# Substitutions at a minibinder's interface with an SDR oxidoreductase

The target is an SDR family NAD(P)-dependent oxidoreductase, or possibly one domain of it: MDIAGSVALVTGGASGLGAATVRTLFDAGASVVILDLPSSSRSALADELNETAATADSSQAGPASGGTGGTRKSAVFAPADVTNEAEVQDAVDAAVRLGPLRIVVNCAGIATPGKVLGREGILPLEAFNRVVQVNLLGTFNVLRLAAAAMVATEPAITELGGPERGVIINTASVAAFEGQIGQPAYAASKGAVAAMTLPIARELARSLVRVVTIAPGIFETPMMAGLPQEAQDSLGAQVPHPSRLGRPQEYARLVAHIVDNAMLNGETIRLDGAIRMGPK

The starting design is an 89-residue minibinder: MTKEEKEKYDAEYKEALEAAKTMNDKEQGKYVKKHLRKKLQENAKKKGLPTEYSDDEISRAAFIMQMLFDNGFEGRPPVVKPFAEAGDN

Folding the sequences together gives this model.
Amino acid sequence: MDIAGSVALVTGGASGLGAATVRTLFDAGASVVILDLPSSSRSALADELNETAATADSSQAGPASGGTGGTRKSAVFAPADVTNEAEVQDAVDAAVRLGPLRIVVNCAGIATPGKVLGREGILPLEAFNRVVQVNLLGTFNVLRLAAAAMVATEPAITELGGPERGVIINTASVAAFEGQIGQPAYAASKGAVAAMTLPIARELARSLVRVVTIAPGIFETPMMAGLPQEAQDSLGAQVPHPSRLGRPQEYARLVAHIVDNAMLNGETIRLDGAIRMGPK
Amino acid sequence: MTKEEKEKYDAEYKEALEAAKTMNDKEQGKYVKKHLRKKLQENAKKKGLPTEYSDDEISRAAFIMQMLFDNGFEGRPPVVKPFAEAGDN
């Protein structure tokens, strides 16, 4: 499926893996809705992208790319909590107003640690549930509402891939498969995201919508970048090859390839440099 | 990071541990996370990166630092333990 002329909705799209995905899809000619929690700093990416597109159009005499009806590609910040049904519907509606919603990338999530029996006692059930709510229910909430919008579109047709209405890309983690001490909630939530991929892909197949999950290894994120360089180097040394942290652009390149390759459906793809995380 | 920057980090960590010794478990947890947030913000600012961190991100960072110190920083061993001695894993 072509990225150019599509609308993409990216959750967690203001930072980290999500922001790299937004930039990659926008540069490839998509209009983007950046779904993230409300903040004055989180709207800046949309403004930057729109400014860049305006400059490129003034220096180029013809259309570089566009949305539906020859409209110039644009970026929109949609403040939302992924667990909030109305806020997510508002973000989906914003995407539909830009053009055909074709691409959804669920990058929003939390990795709050907690041992079953920690120094402060038994892990509160609500602490476990909060991780499950954001990572699993938040991913499903965006997926279900976006899928409804995708199935209402006319198929996009490519010579190689044939007719498609959309692709939904979820983010699991290698922790779904090799969870560490202190990660029972995170591992469970990401395991469930991975597990729901195939049944949803089978349900949406007759509607020409694909569902694929990426399981990243250890990636550079804003939190990781704040750690001392020795800590980052030590984490990167655990990766067999390339022996470093994964870069957000490498995640975004896989997203772009999944969009382009119609035969990728119902699968969880590890993107991890062959790491298998030890117990701790 | 330079040898001097590492030595400064280790010294600041030892100061944080001493300050935390007179605190109960809940107070120690808050103190250590506050110190780590400040250090993350300083490092991000030096790199021209966003300095806003959620409580979840700070909790994750604290956990990562504790795991690395407990494992001796595989590949590049640390000279001191992290803040996690104020809160047991």

The site on the target includes a largely helical stretch from Pro222 to Gln238, loops at Ile110 to Pro113 and Gln180 to Gln183, and Arg119, Arg130 and Lys280. The binder lays helix 3 across this surface, with further contacts from helix 2 and nearby loops. All structures here are computed, and the binding outcomes are predictions drawn from them, not measurements.

Each variant is built on the best design so far, called the reference, and compared with it. Substitutions always belong to the binder and carry forward only when a variant becomes the reference.

## Contacts along target Met223 to Leu235

Gln28→Asp/Glu57→Trp changes a helix 2 glutamine that grazes target Arg119 and a helix 3 glutamate that rests on target Met223. This pair is predicted to underperform the reference by a wide margin. The model cannot place the binder reliably, so there are no new contacts to inspect. Tryptophan may be too bulky beside the methionine, but its effect cannot be separated from that of the aspartate.

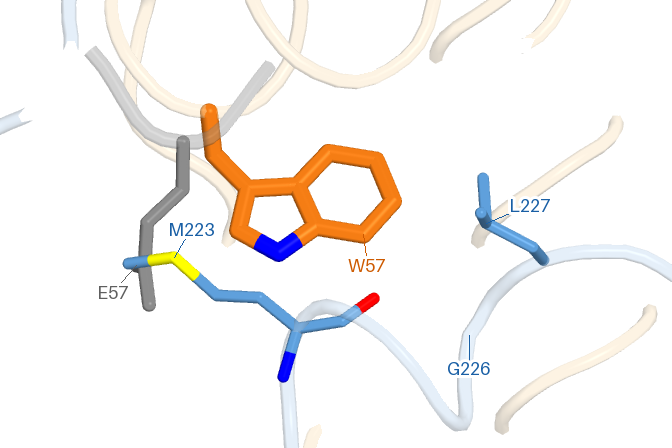
Glu57→Trp beside target Met223, Gly226 and Leu227, with the old side chain gray, the new one orange and target residues blue. In every panel, a dashed line is a polar contact in that particular model; a bond that most other predictions lack is treated as absent in the text.

Met1→Ser/Leu68→Ile alters the binder's first residue, which lies against target Pro228, and a helix 3 leucine that meets target Ala231 and Leu235. According to the prediction, the variant binds worse than the reference. No dependable binding arrangement emerges. Serine offers less nonpolar surface, and β-branched isoleucine suits a helix less well than leucine, so either could contribute.

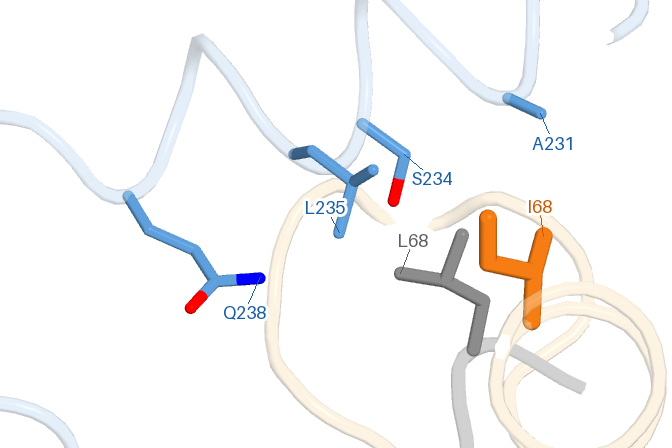
Leu68→Ile with target Ala231, Ser234, Leu235 and Gln238.

Leu40→Met acts alone, at a helix 2 position touching target Gly226 and Leu227. Versus the reference, it is predicted to bind better, and it becomes the new reference. Met40 keeps both contacts and adds target Met223, probably because its longer, flexible side chain reaches further along the nonpolar surface. The gain comes even though binder Met1 and Lys6 lose touch with target Pro228 and Glu230.

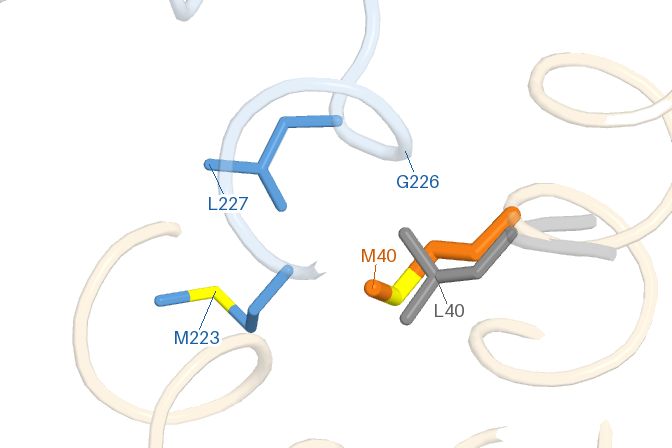
Leu40→Met next to target Met223, Gly226 and Leu227.

## Helix 3 and its neighbours

Asp56→Ile/Phe63→Leu changes two helix 3 residues. Asp56 touches target Ile110, hydrogen-bonds to target Thr112 and forms a salt bridge with target Arg130, while Phe63 covers target Pro113, Ile181 and Gly182. In the model, the pair underperforms the reference. Ile56 retains only a packing contact with target Thr112, and Leu63 reaches only target Gly182. Lost polar bonds and lost aromatic coverage are both plausible causes.

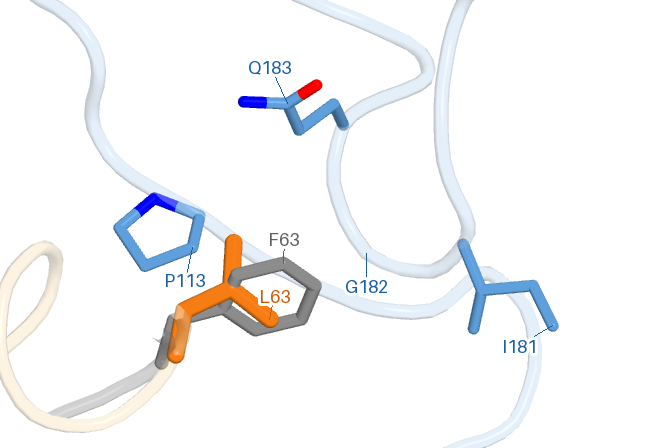
Phe63→Leu with target Pro113, Ile181, Gly182 and Gln183.

Leu68→Asn/Asp70→Pro replaces the leucine against target Ala231 and Leu235, along with a helix 3 aspartate that has no lasting target contact. Predicted binding is about the same as for the reference, which stays in place. Asn68 only skims target Leu235, Gln238 and Lys280, and Pro70 finds no partner. Elsewhere, binder Lys47, Phe63 and Met67 gain contacts while Ile64 and Asn71 lose some. These shifts may offset one another.

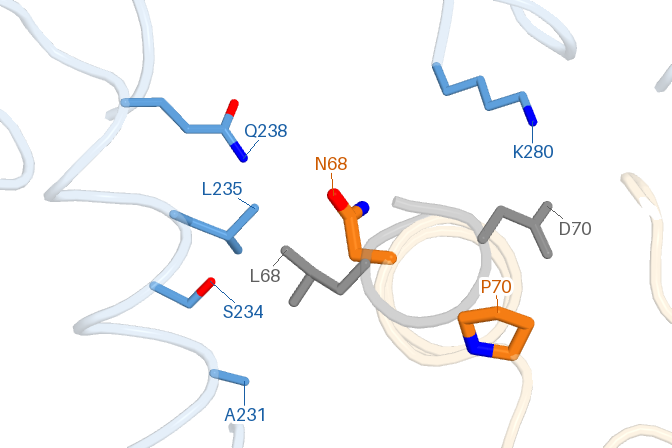
Leu68→Asn/Asp70→Pro near target Ala231, Leu235, Gln238 and Lys280.

Glu57→Val/Phe63→Pro removes the glutamate on target Met223 and the ring spanning target Pro113, Ile181 and Gly182. Against the reference, computed binding is far worse. The complex is too uncertain for contacts to be assigned. Proline lacks the backbone NH that a helix needs and may distort the middle of helix 3, and valine is also a poor helix former.

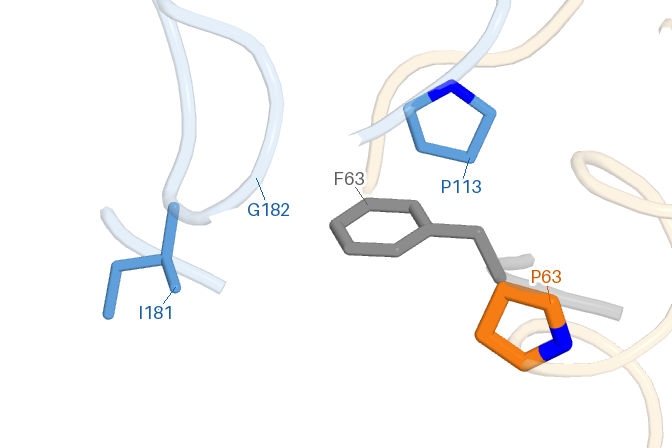
Phe63→Pro beside target Pro113, Ile181 and Gly182.

Leu49→Met/Glu57→Met changes a loop leucine just within reach of target Ala225 and, again, the glutamate on target Met223. The pair roughly matches the reference in the prediction and is not carried forward. Met49 settles against target Ala225, and Met57 keeps the contact with target Met223, suggesting that an unbranched chain can serve there without a charge. Binder Asp56 trades its salt bridge for hydrogen bonds to the backbone of target Ala111 and Thr112, so gains and losses may cancel.

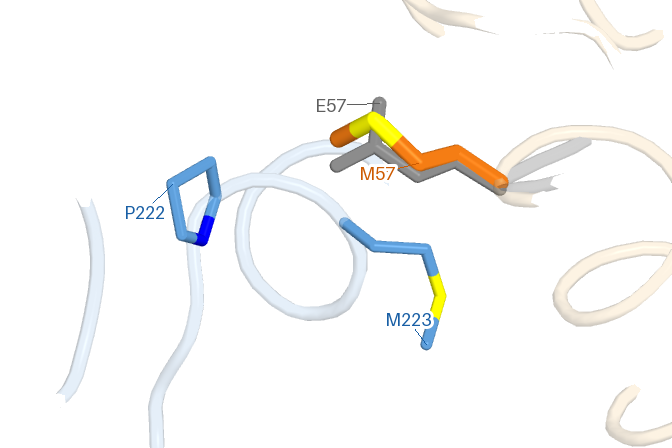
Glu57→Met with target Pro222 and Met223.

Met40→Leu/Ala61→Ile reverts the methionine lying across target Met223, Gly226 and Leu227, and enlarges a helix 3 alanine that also touches target Met223. The prediction has this variant binding far worse than the reference. It yields no trustworthy placement. The reversion presumably gives up the earlier gain, and isoleucine may add crowding where the helix sits close to the target.

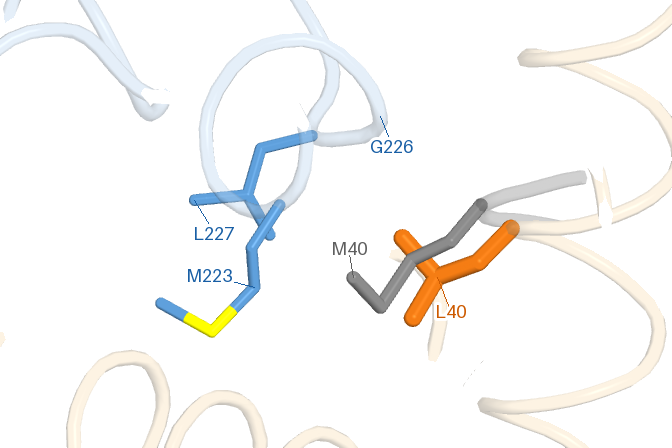
Met40→Leu next to target Met223, Gly226 and Leu227.

Arg60→Asn/Met67→Asn shortens two helix 3 side chains, the first lying on target Ala111 and Met223 and the second on target Lys280. Relative to the reference, the variant is predicted to bind better, and both substitutions carry forward. The asparagines preserve those contacts, and Asn67 adds a hydrogen bond to target Gln180. Binder Phe63 also reaches target Gln183, and binder Asp70 meets target Lys280. Shorter side chains may let the helix seat more snugly, though neither substitution is tested alone.

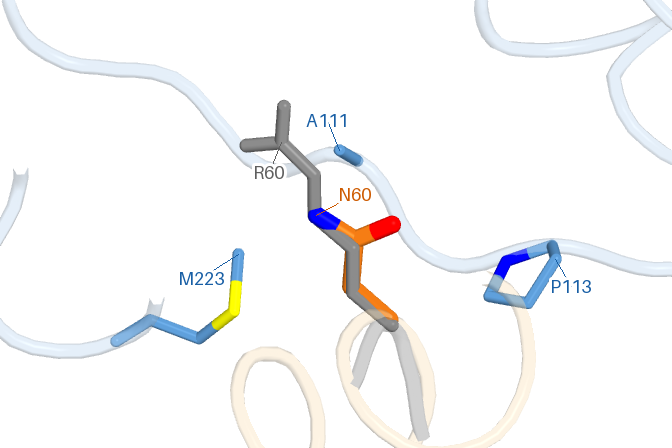
Arg60→Asn with target Ala111, Pro113 and Met223.

Lys39→Glu/Ser59→Ala reverses the charge of a helix 2 residue that brushes target Gly226, and removes a helix 3 hydroxyl at the fringe of target Thr112 and Pro113. The pair is computed to outperform the reference by a large margin and takes its place. Glu39 only grazes target Pro228, and Ala59 is as lightly engaged as the serine, so their contacts do not explain the gain. Alanine may stabilize the helix, and a new contact between binder Arg76 and target Pro228 may also help.

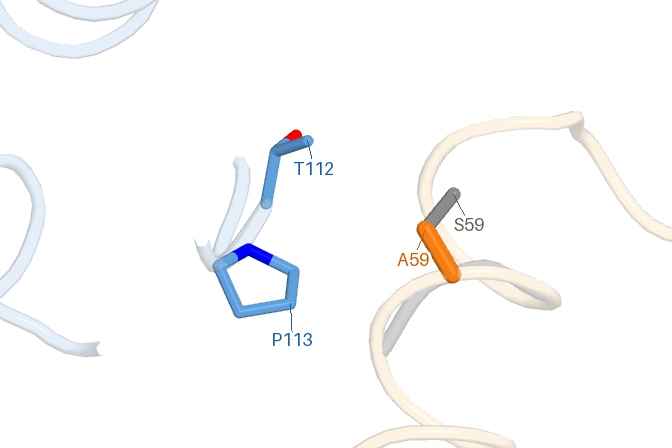
Ser59→Ala beside target Thr112 and Pro113.

Ala59→Met/Asp70→Asn enlarges that alanine near target Thr112 and Pro113 and neutralizes the aspartate against target Lys280. According to the prediction, binding differs little from that of the reference, which is retained. Met59 now sits firmly against both loop residues, while Asn70 loses the lysine. Added packing at one position may balance the loss at the other.

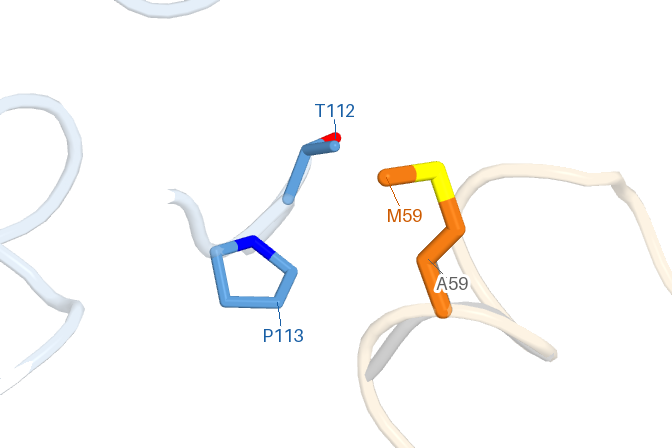
Ala59→Met beside target Thr112 and Pro113.

## Helix 3 and the loop beyond it

Gly75→Ser/Glu85→Ser changes two loop residues: a glycine in glancing contact with target Glu230 and a glutamate with no regular partner. Versus the reference, the variant is expected to bind far worse. The serines engage the target no differently, but binder Arg76 leaves target Pro228. Glycine allows backbone angles that serine disfavors, so an altered loop shape is one possible cause, although the lost charge at position 85 could also matter.

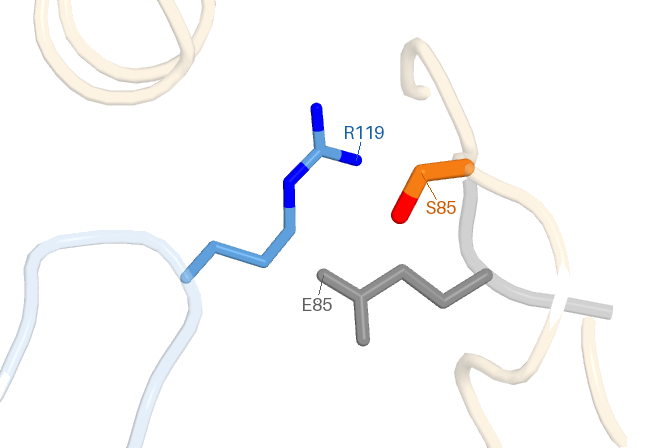
Glu85→Ser near target Arg119, with the old binder laid onto the new pose.

Met65→Phe/Asn71→Trp puts two aromatic rings into helix 3. Met65 lies against target Leu227 and Ala231, and Asn71 hydrogen-bonds to the backbone of target Lys280. The pair falls far short of the reference in predicted binding. Phe65 touches target Pro228 and Ala231, while Trp71 holds no stable contact. Binder Ala61, Asp70 and Phe73 lose contacts as Ala59 and Ile64 gain others, suggesting that the added bulk shifts the helix as well as costing a hydrogen bond.

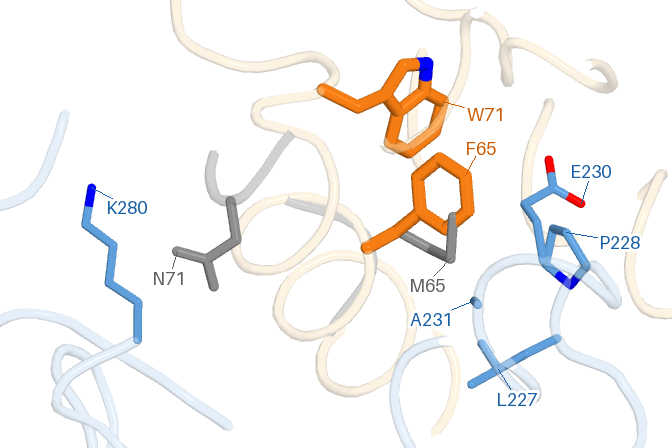
Met65→Phe/Asn71→Trp with target Leu227, Pro228, Glu230, Ala231 and Lys280.

Asn60→Ile/Phe73→Ile replaces the asparagine on target Ala111 and Met223 and a loop phenylalanine on target Glu230 and Ala231. In the model, this variant binds far worse than the reference. Ile60 keeps the same partners, but Ile73 merely brushes target Ser234, and binder Ala61 comes off target Met223. Loss of the ring's packing is a likely contributor, though a cost from β-branching at position 60 remains possible.

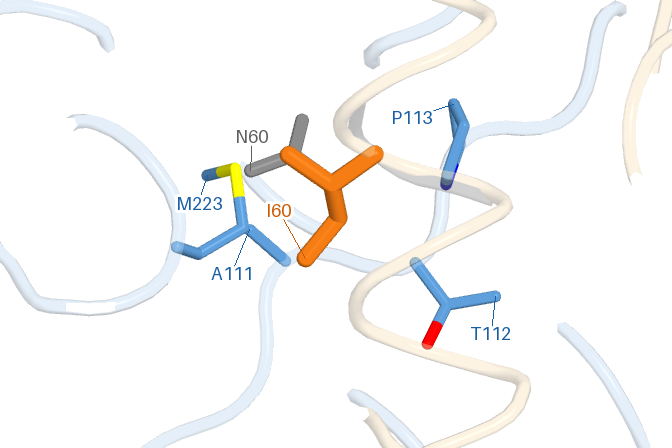
Asn60→Ile with target Ala111, Thr112, Pro113 and Met223.

Arg76→Lys/Phe83→Leu changes the loop arginine resting on target Pro228 and a helix 4 residue whose backbone hydrogen-bonds to target Arg119. Compared with the reference, predicted binding is far weaker. Lys76 only skims target Glu230, and Leu83 has no persistent contact. Lysine keeps the charge but lacks arginine's flat guanidinium group, which may suit the proline ring. The lost backbone bond could matter as much.

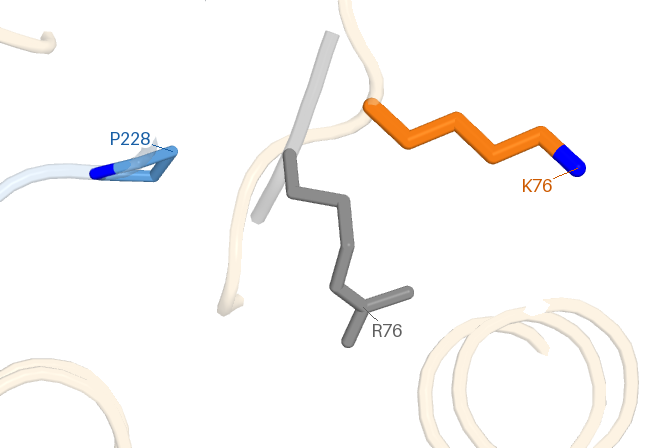
Arg76→Lys near target Pro228.

Phe73→Asp changes only the ring that lies on target Glu230 and Ala231. It is predicted to underperform the reference greatly. Asp73 makes no sustained contact, and binder Asp70 and Arg76 lose target Lys280 and Pro228, despite added packing by binder Asn43, Ile64 and Met65. A short carboxylate probably cannot replace the ring's nonpolar surface and may be repelled by target Glu230.

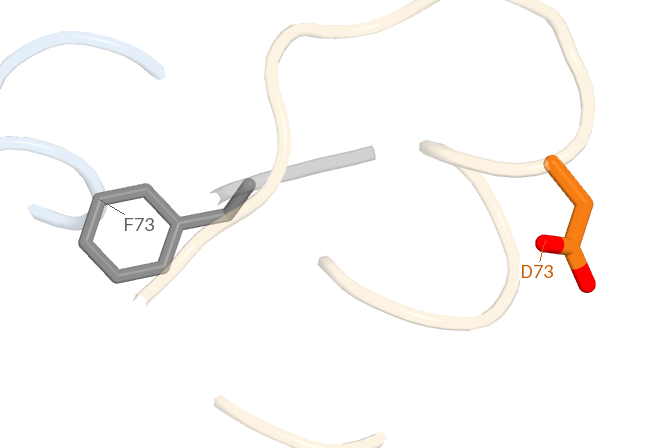
Phe73→Asp, with the old binder laid onto the new pose and no target residue close enough to draw.

## The interface as a whole

The best design carries Lys39→Glu/Leu40→Met/Ser59→Ala/Arg60→Asn/Met67→Asn. Its interface is modelled with confidence, and it is predicted to bind far better than the starting design.

Its sequence is: MTKEEKEKYDAEYKEALEAAKTMNDKEQGKYVKKHLRKEMQENAKKKGLPTEYSDDEIANAAFIMQNLFDNGFEGRPPVVKPFAEAGDN

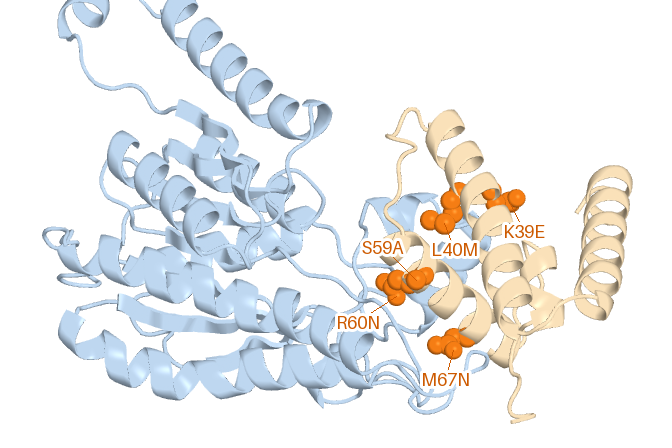
The whole final complex, with the target pale blue, the binder pale orange and side chains that differ from the start as orange spheres.

The predictions favor a binder that surrounds target Met223 and follows the nonpolar surface toward target Leu235. Methionine at binder position 40 is the only individually isolated gain. Nearby, the favored design has an unbranched side chain at 57, a small alanine at 61, and nonpolar Ile64 and Met65.

Facing the target's loops, the models favor binder Asp56 for polar bonds and Phe63 for broad packing, with asparagines at 60, 67 and 71. Glu39 and Ala59 are favored together. All these preferences rest on paired substitutions. Beyond helix 3, the evidence is clearest for the aromatic ring of binder Phe73, with less direct support for Gly75, Arg76 and Phe83. Positions 68 and 70 appear more tolerant in some combinations.

The predictions argue against proline in the middle of helix 3, bulky or β-branched residues at 57 and 61, aromatic rings at 65 and 71 together, and substitutions that draw the binder's loop away from target Pro228, Glu230 and Ala231.